# Shaping a nanobody against a bacterial methyltransferase

Target, a bacterial type 11 methyltransferase (possibly one domain): MSGDTADPDYADRLEHAQRVWWKRVVPVQLPYQLHLRRQRLGRTLDVGCGIGRNLRTLGPGSVGVDHNQAAVTYARGLGFDAMTVDEFLANDRAQPAAFDSILLAHVIEHMARPDAEALLRTYLPYLKTGGTVFFICPQERGYASDPTHVWFATGDDLFQLSRTVDLEPQRAWSFPFPRRAGKFFVYNEFCVRATKP

Starting nanobody: QVQLQESGGGLVQAGGSLRLSCAASGTILRIREMGWYRQAPGKEREFVAAINSNGKTEYADSVKGRFTISRDNAKNTVYLQMNSLKPEDTAVYYCAVAVEDDGGYNFEQYWGQGTQVTVSS

Co-folded model of the target and the binder:
């Protein structure tokens, strides 16, 4: 009988299950990709772009910025226009009012409010008048799942943050499920749009 | 559909006072937050004050200590008491109201038409 106390059969089953898990990951991202596309952000500055997951969905000419060199290198390897913070600030693409939108997806919760204000003030000059800032932050379960999270920023908090940096908050909503799913579903998100006047 | 009706603007001498009002009306109106913005000629619109459904307030630094925001939840009305007015307070003042959907999960900001406040020196 295979799989008694012997690790080979057990290890094989675990490894196989993990590979099957990969085959089911692709459909999970589609609702989030469609949701982001529906925001019609145009040419977007993706602040905290990581390995470029959102850049594949954002409009032509969108640029990703991240402090992590390894993530930027990976995103470039996939063909995305990604760079480090220092590279962006010295780059020809860092022109005043160059972008239709700024995306802050899963960024704000990693810093205290004053640092979030400073981050926004760094990048807002590159946003057009009338342009959009789009915030995405985790709700309770997703927030609790990562010990590097330091600020549980709700839709109300993001409205206040927007006002502090002279943005006009416009809309807040829960995605993909209603707000109360946030305590149970790890990928339930606060979404906020604000406009640069 | 949400409609906002502002009143109370006008001309006042420096050092004077005005009280702005904004009444929100609409079908099945659940209001999360009410507030005021202002826009002076040639400048961008800027935040002035907000008050949430629990009565918690927020003010721009330029108006702290001079302006007081309040709301009457029964009338869905927000007020801005403006004291010690200065010429630089001259602007069009806009009511801004964040309204929740039926489930209370989402909210969206609506804007009034604006009311002129002019402070003469």

The site spans helical target residues (G155, D156, F159, Q160, R163, R179, R180), a strand from E168 to S174, and nearby loops. Numbering is sequential along each chain; residues above 150 are the target's, and the others named here are the binder's.

All complexes are modelled, and every binding outcome is a prediction drawn from them rather than a measurement. Each step mutates the parent sequence, the best design so far.

## Step 1

Q: In CDR3, Y105 touches target P178, R179 and R180, F107 packs against G155, D156, F159 and A172, and E108 meets R171. Would Y105R, F107L and E108D hurt the predicted grip?

A: Yes, severely. No reliable pose emerges. R105 may be repelled by the target's arginines, and leucine may underfill F107's space.

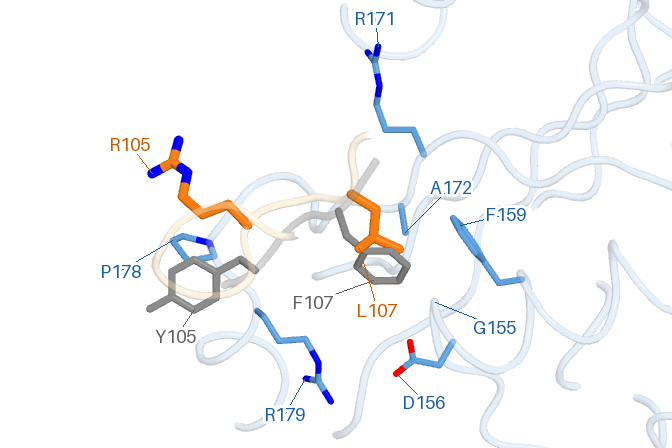
Y105R and F107L overlaid on the parent's pose near target F159 and R179, with old side chains gray, new ones orange and target residues blue. Dashes in these pictures mark polar contacts in a single prediction; the text goes by what most predictions agree on, which may be fewer bonds.

## Step 2

Q: CDR3's A98 grazes target F159, F107 packs there, and Q109 hydrogen-bonds to the P169 and Q170 backbone. How do A98F, F107L and Q109M affect predicted affinity?

A: Very negatively. The placement is uncertain, though F98 could crowd F159.

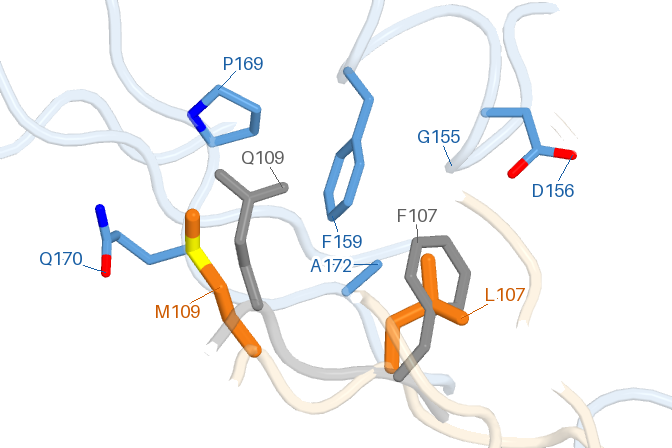
F107L and Q109M near target F159, P169 and Q170.

## Step 3

Q: F107 and Q109 pair their backbones with target A172 and Q170. Is predicted binding worse after F107W and Q109S?

A: Yes, much worse. Both positions keep their contacts, while framework E44 leaves P197 and new bonds form elsewhere. These contacts do not explain the drop.

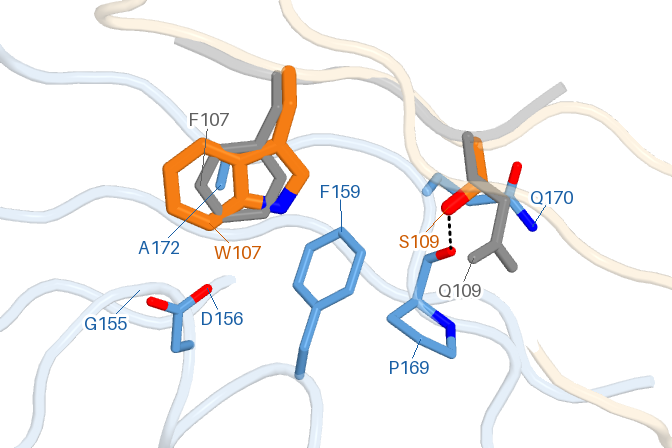
F107W and Q109S near target F159, Q170 and A172.

## Step 4

Q: CDR1's R32 forms a salt bridge with target D156, CDR2's A50 brushes R163, and Y105 hydrogen-bonds to R180. Would R32W, A50Y and Y105I hurt the modelled grip?

A: Yes, greatly, leaving no dependable pose. Lost polar bonds or crowding at position 50 could be responsible.

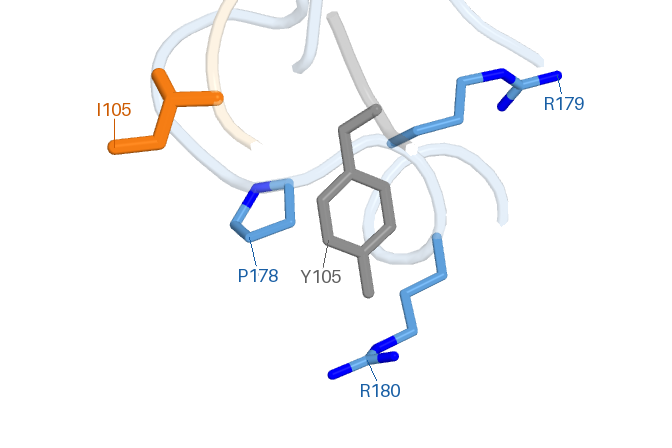
Y105I overlaid on the parent's pose near target P178, R179 and R180.

## Step 5

Q: Y105 rests against target P178 and R179, and E108 against R171. How do Y105G and E108Q affect predicted affinity?

A: Positively, and both mutations enter the parent sequence. The new residues touch the target only lightly, but D101 gains a salt bridge to R171, A98 packs against F159, and E58 hydrogen-bonds to Q160. The loop may settle more comfortably, though neither mutation is tested alone.

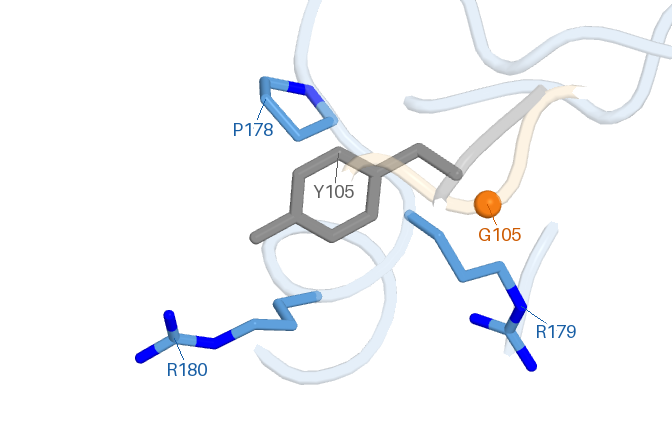
Y105G near target P178, R179 and R180.

## Step 6

Q: A50 now packs against target R163, CDR3's D101 pairs with R171, and G105 skims R179. Is predicted binding worse after A50T, D101E and G105R?

A: Yes, far worse, with no convincing pose. As in step 1, arginine at 105 may face like charges.

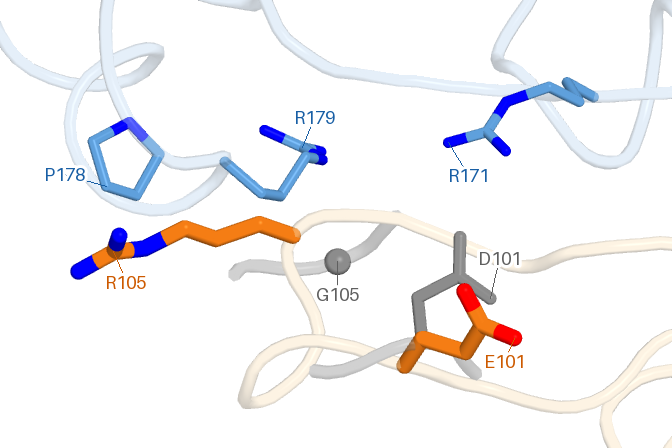
G105R and D101E overlaid on the parent's pose near target R171 and R179.

## Step 7

Q: A50 touches target R163, CDR2's E58 bonds to Q160, and CDR3's N106 packs against W173 and bonds to the S174 backbone. Would A50Y, E58S and N106F hurt the predicted grip?

A: Yes, badly. Y50 adds packing against Q160 and F106 against R171, but S58 loses touch, and the S174 bond and D101 salt bridge disappear. The packing apparently cannot replace those polar links.

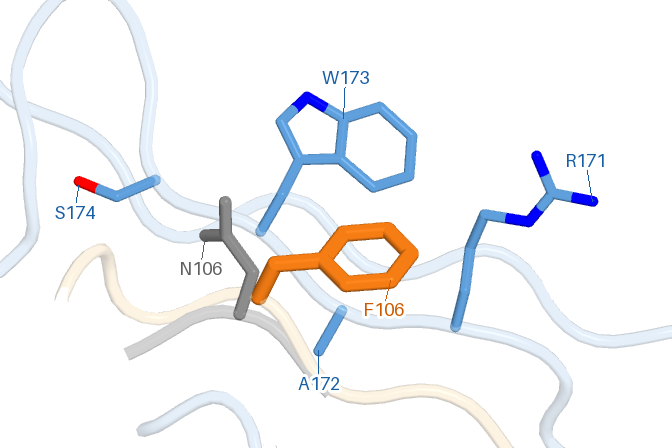
N106F near target R171, W173 and S174.

## Step 8

Q: A50 lies against target R163, and F107 sits between helix and strand. How do A50E and F107M affect predicted affinity?

A: Very negatively, and the complex is too uncertain to read. Flexible methionine may be a poor substitute for a flat ring.

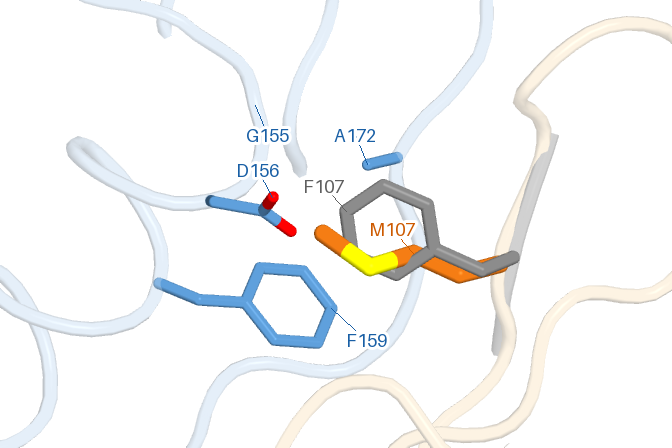
F107M near target G155, D156, F159 and A172.

## Step 9

Q: CDR3's G104 makes a backbone hydrogen bond with target R179, and Q109 bonds to P169 and Q170. Is predicted binding worse after G104D and Q109F?

A: Yes, much worse, without a trustworthy pose. Phenylalanine cannot make glutamine's side-chain hydrogen bonds, which may contribute.

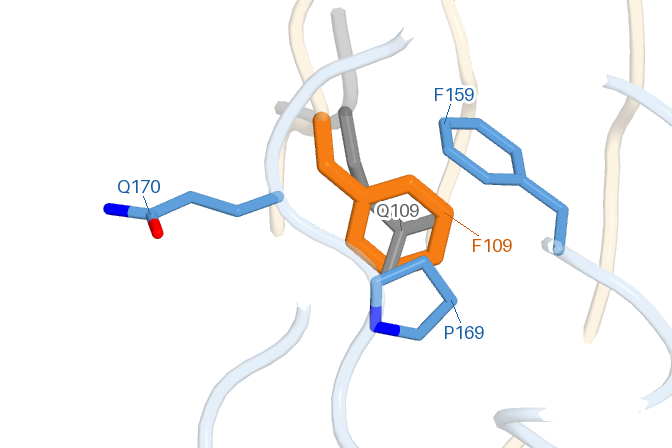
Q109F near target F159, P169 and Q170.

## Step 10

Q: A50 meets target R163, and F107 spans G155, D156, F159 and A172. Would A50W and F107I hurt the modelled grip?

A: Yes, sharply. W50 adds contact with Q160, but I107 no longer reaches G155 or D156. Framework Y37 leaves R163, and D101 loses its salt bridge. Isoleucine probably underfills its space, and tryptophan may displace neighbours.

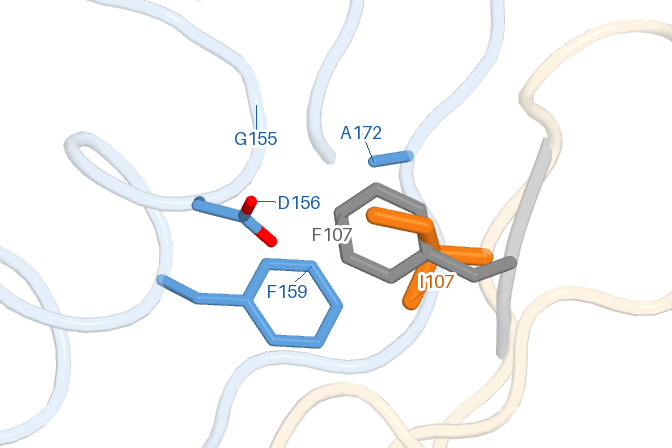
F107I near target G155, D156, F159 and A172.

## Step 11

Q: CDR1's E33 forms a salt bridge with target R163, and N106 contacts W173 and S174. How do E33Q and N106G affect predicted affinity?

A: Hardly at all, so the parent sequence stays. Q33 hydrogen-bonds to D156 and R163 and packs against F159, perhaps offsetting the lost charge pair and G106's faint contact.

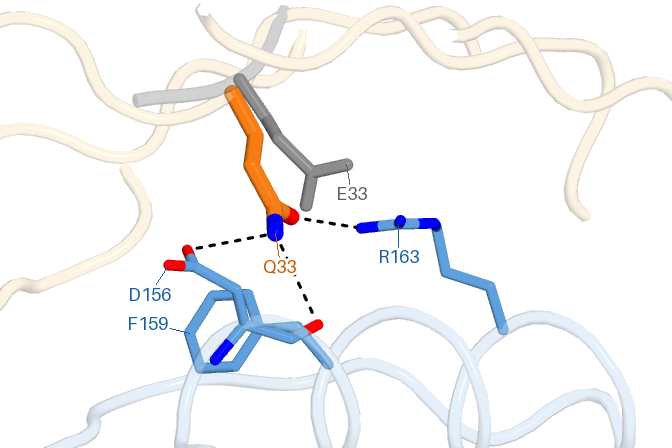
E33Q near target D156, F159 and R163.

## Step 12

Q: E58 bonds to target Q160, G104 bonds to R179, and F107 packs between helix and strand. Is predicted binding worse after E58Y, G104L and F107I?

A: Yes, far worse. L104 adds packing against P178, but Y58 loses the Q160 hydrogen bond and I107 again misses G155 and D156. Those losses plausibly outweigh new bonds elsewhere.

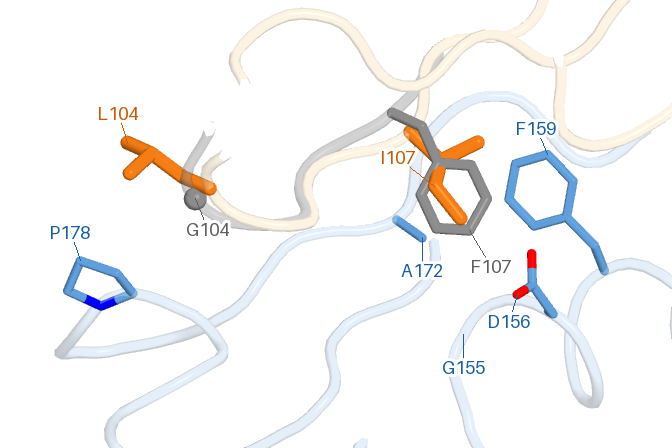
F107I and G104L near target F159, A172 and P178.

## Step 13

Q: CDR1's R30 has no stable contact, R32 pairs with target D156, and N106 touches W173 and S174. Would R30S, R32H and N106D hurt the predicted grip?

A: No, they improve it, and all three join the parent sequence. S30 stays clear, H32 packs against and hydrogen-bonds to D156, and D106 keeps asparagine's contacts. The D101 salt bridge and E58's bond to Q160 are lost, so contacts alone do not explain the gain. A more negative binder may suit this arginine-rich site.

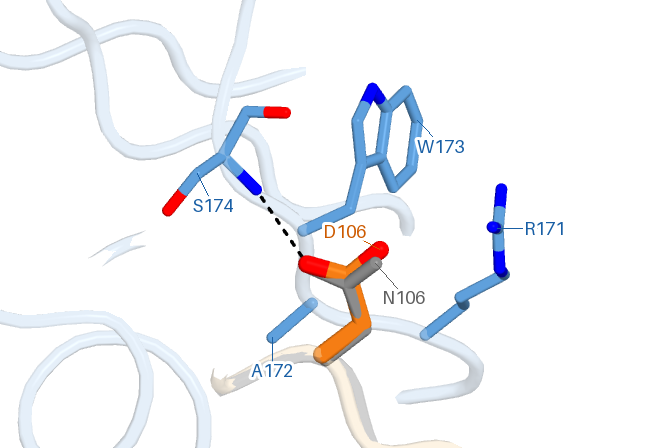
N106D near target R171, W173 and S174.

## Step 14

Q: CDR2's N52 grazes target Q160, and G105 grazes R179. How do N52F and G105Y affect predicted affinity?

A: Very negatively. F52 packs against F159 and Q160, while Y105 bonds to G155, D156 and S174 and reaches F190. However, E58 loses a salt bridge to R163, and G103 and G104 lose their bonds to R180 and R179. The added bulk may shift the binder.

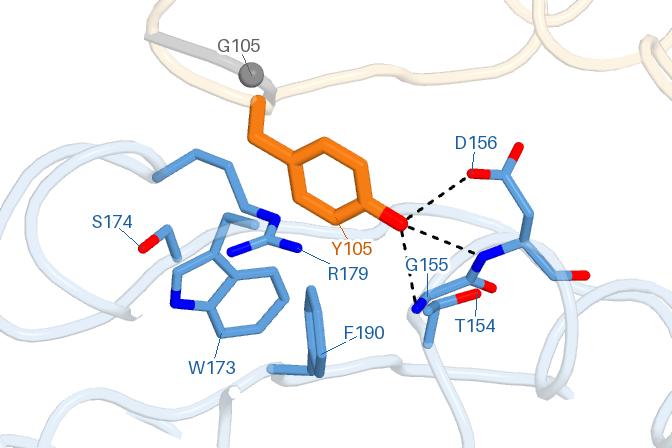
G105Y near target G155, D156, R179 and F190.

## Step 15

Q: Q108 packs against target R171, and Q109 against Q170. Is predicted binding worse after Q108E and Q109F?

A: Yes, it is worse. E108 touches R171 without forming a salt bridge, and F109 adds packing against F159 and P169 while keeping its backbone bond. The contacts offer no clear cause.

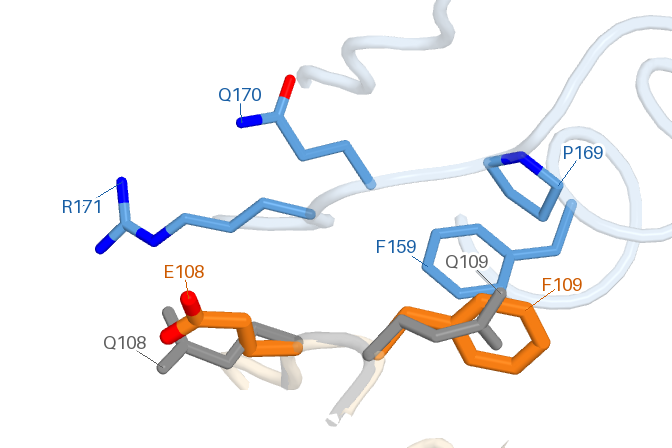
Q109F and Q108E near target F159, Q170 and R171.

## Step 16

Q: G104 and Q109 bond to the backbone of target R179 and Q170. Would G104D and Q109F hurt this parent's predicted grip?

A: Yes, greatly. Both backbone bonds survive, D104 reaches P178, and F109 packs against F159 and P169 instead of Q170. Its recurrence in weaker designs suggests the ring fits poorly.

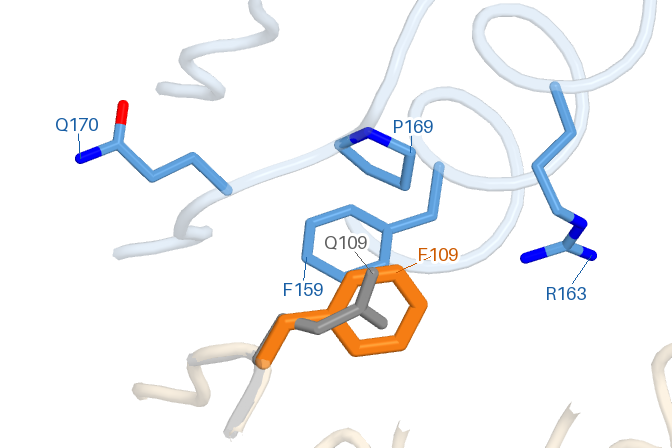
Q109F near target F159, R163, P169 and Q170.

## Step 17

Q: G104 bonds to target R179, which G105 skims. How do G104D and G105Y affect predicted affinity?

A: Very little, and the parent sequence stands. D104 touches P178, and Y105 bonds to G155 and D156, perhaps balancing lost bonds to R180 and S174. Tyrosine can evidently fit here, casting suspicion on N52F in step 14.

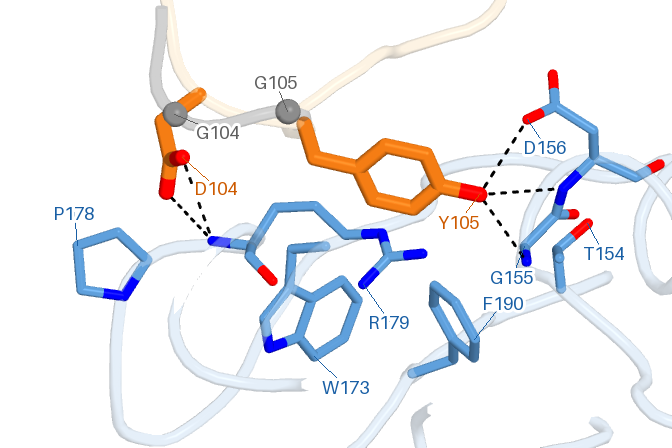
G105Y and G104D near target D156, P178 and R179.

## Step 18

Q: CDR2's S53 has no lasting contact, and G104 bonds to target R179. Is predicted binding worse after S53G and G104D?

A: No, it is about the same, and neither is kept. G53 stays clear, while D104 retains the backbone bond and touches P178. This tolerance points to Q109F as the likelier problem in steps 9 and 16.

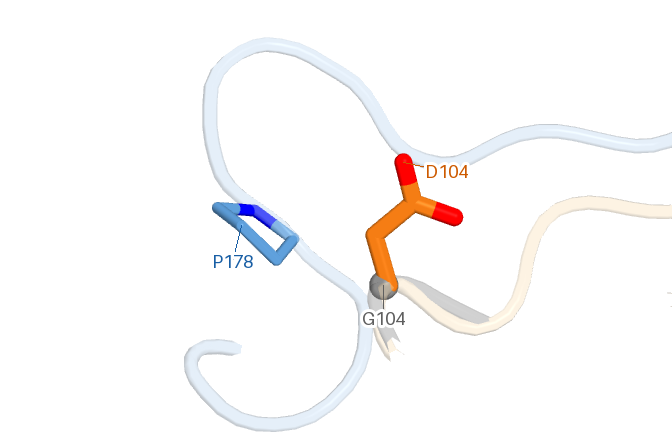
G104D near target P178.

## What this target wants

The best design comes from step 13 and carries R30S, R32H, Y105G, N106D and E108Q. It is predicted to bind better than the start, with moderate confidence in its interface.

Final nanobody: QVQLQESGGGLVQAGGSLRLSCAASGTILSIHEMGWYRQAPGKEREFVAAINSNGKTEYADSVKGRFTISRDNAKNTVYLQMNSLKPEDTAVYYCAVAVEDDGGGDFQQYWGQGTQVTVSS

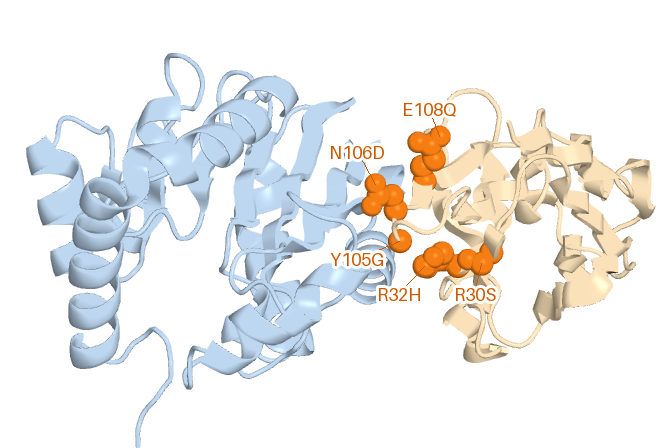
The final complex, with target pale blue, binder pale orange and changed side chains as orange spheres.

The predictions favor a CDR3 that pairs with the target's strand through the backbones of F107 and Q109, with phenylalanine at 107 filling the space beside F159. They favor glutamine at 108 and 109, a short polar residue at 106, and glycines at 103 to 105 near R179 and R180, although D104, with or without Y105, is tolerated.

Around this core, the models favor polar partners for the target's charges: H32 for D156, E33 and E58 for R163, and framework R45 for E168. Framework F47 and W111 add packing against R163 and E168.

Mutations always come in groups, so individual blame remains an inference. Still, the predictions argue against replacing F107 or E58, enlarging A50, or placing arginine at 105 or phenylalanine at 109.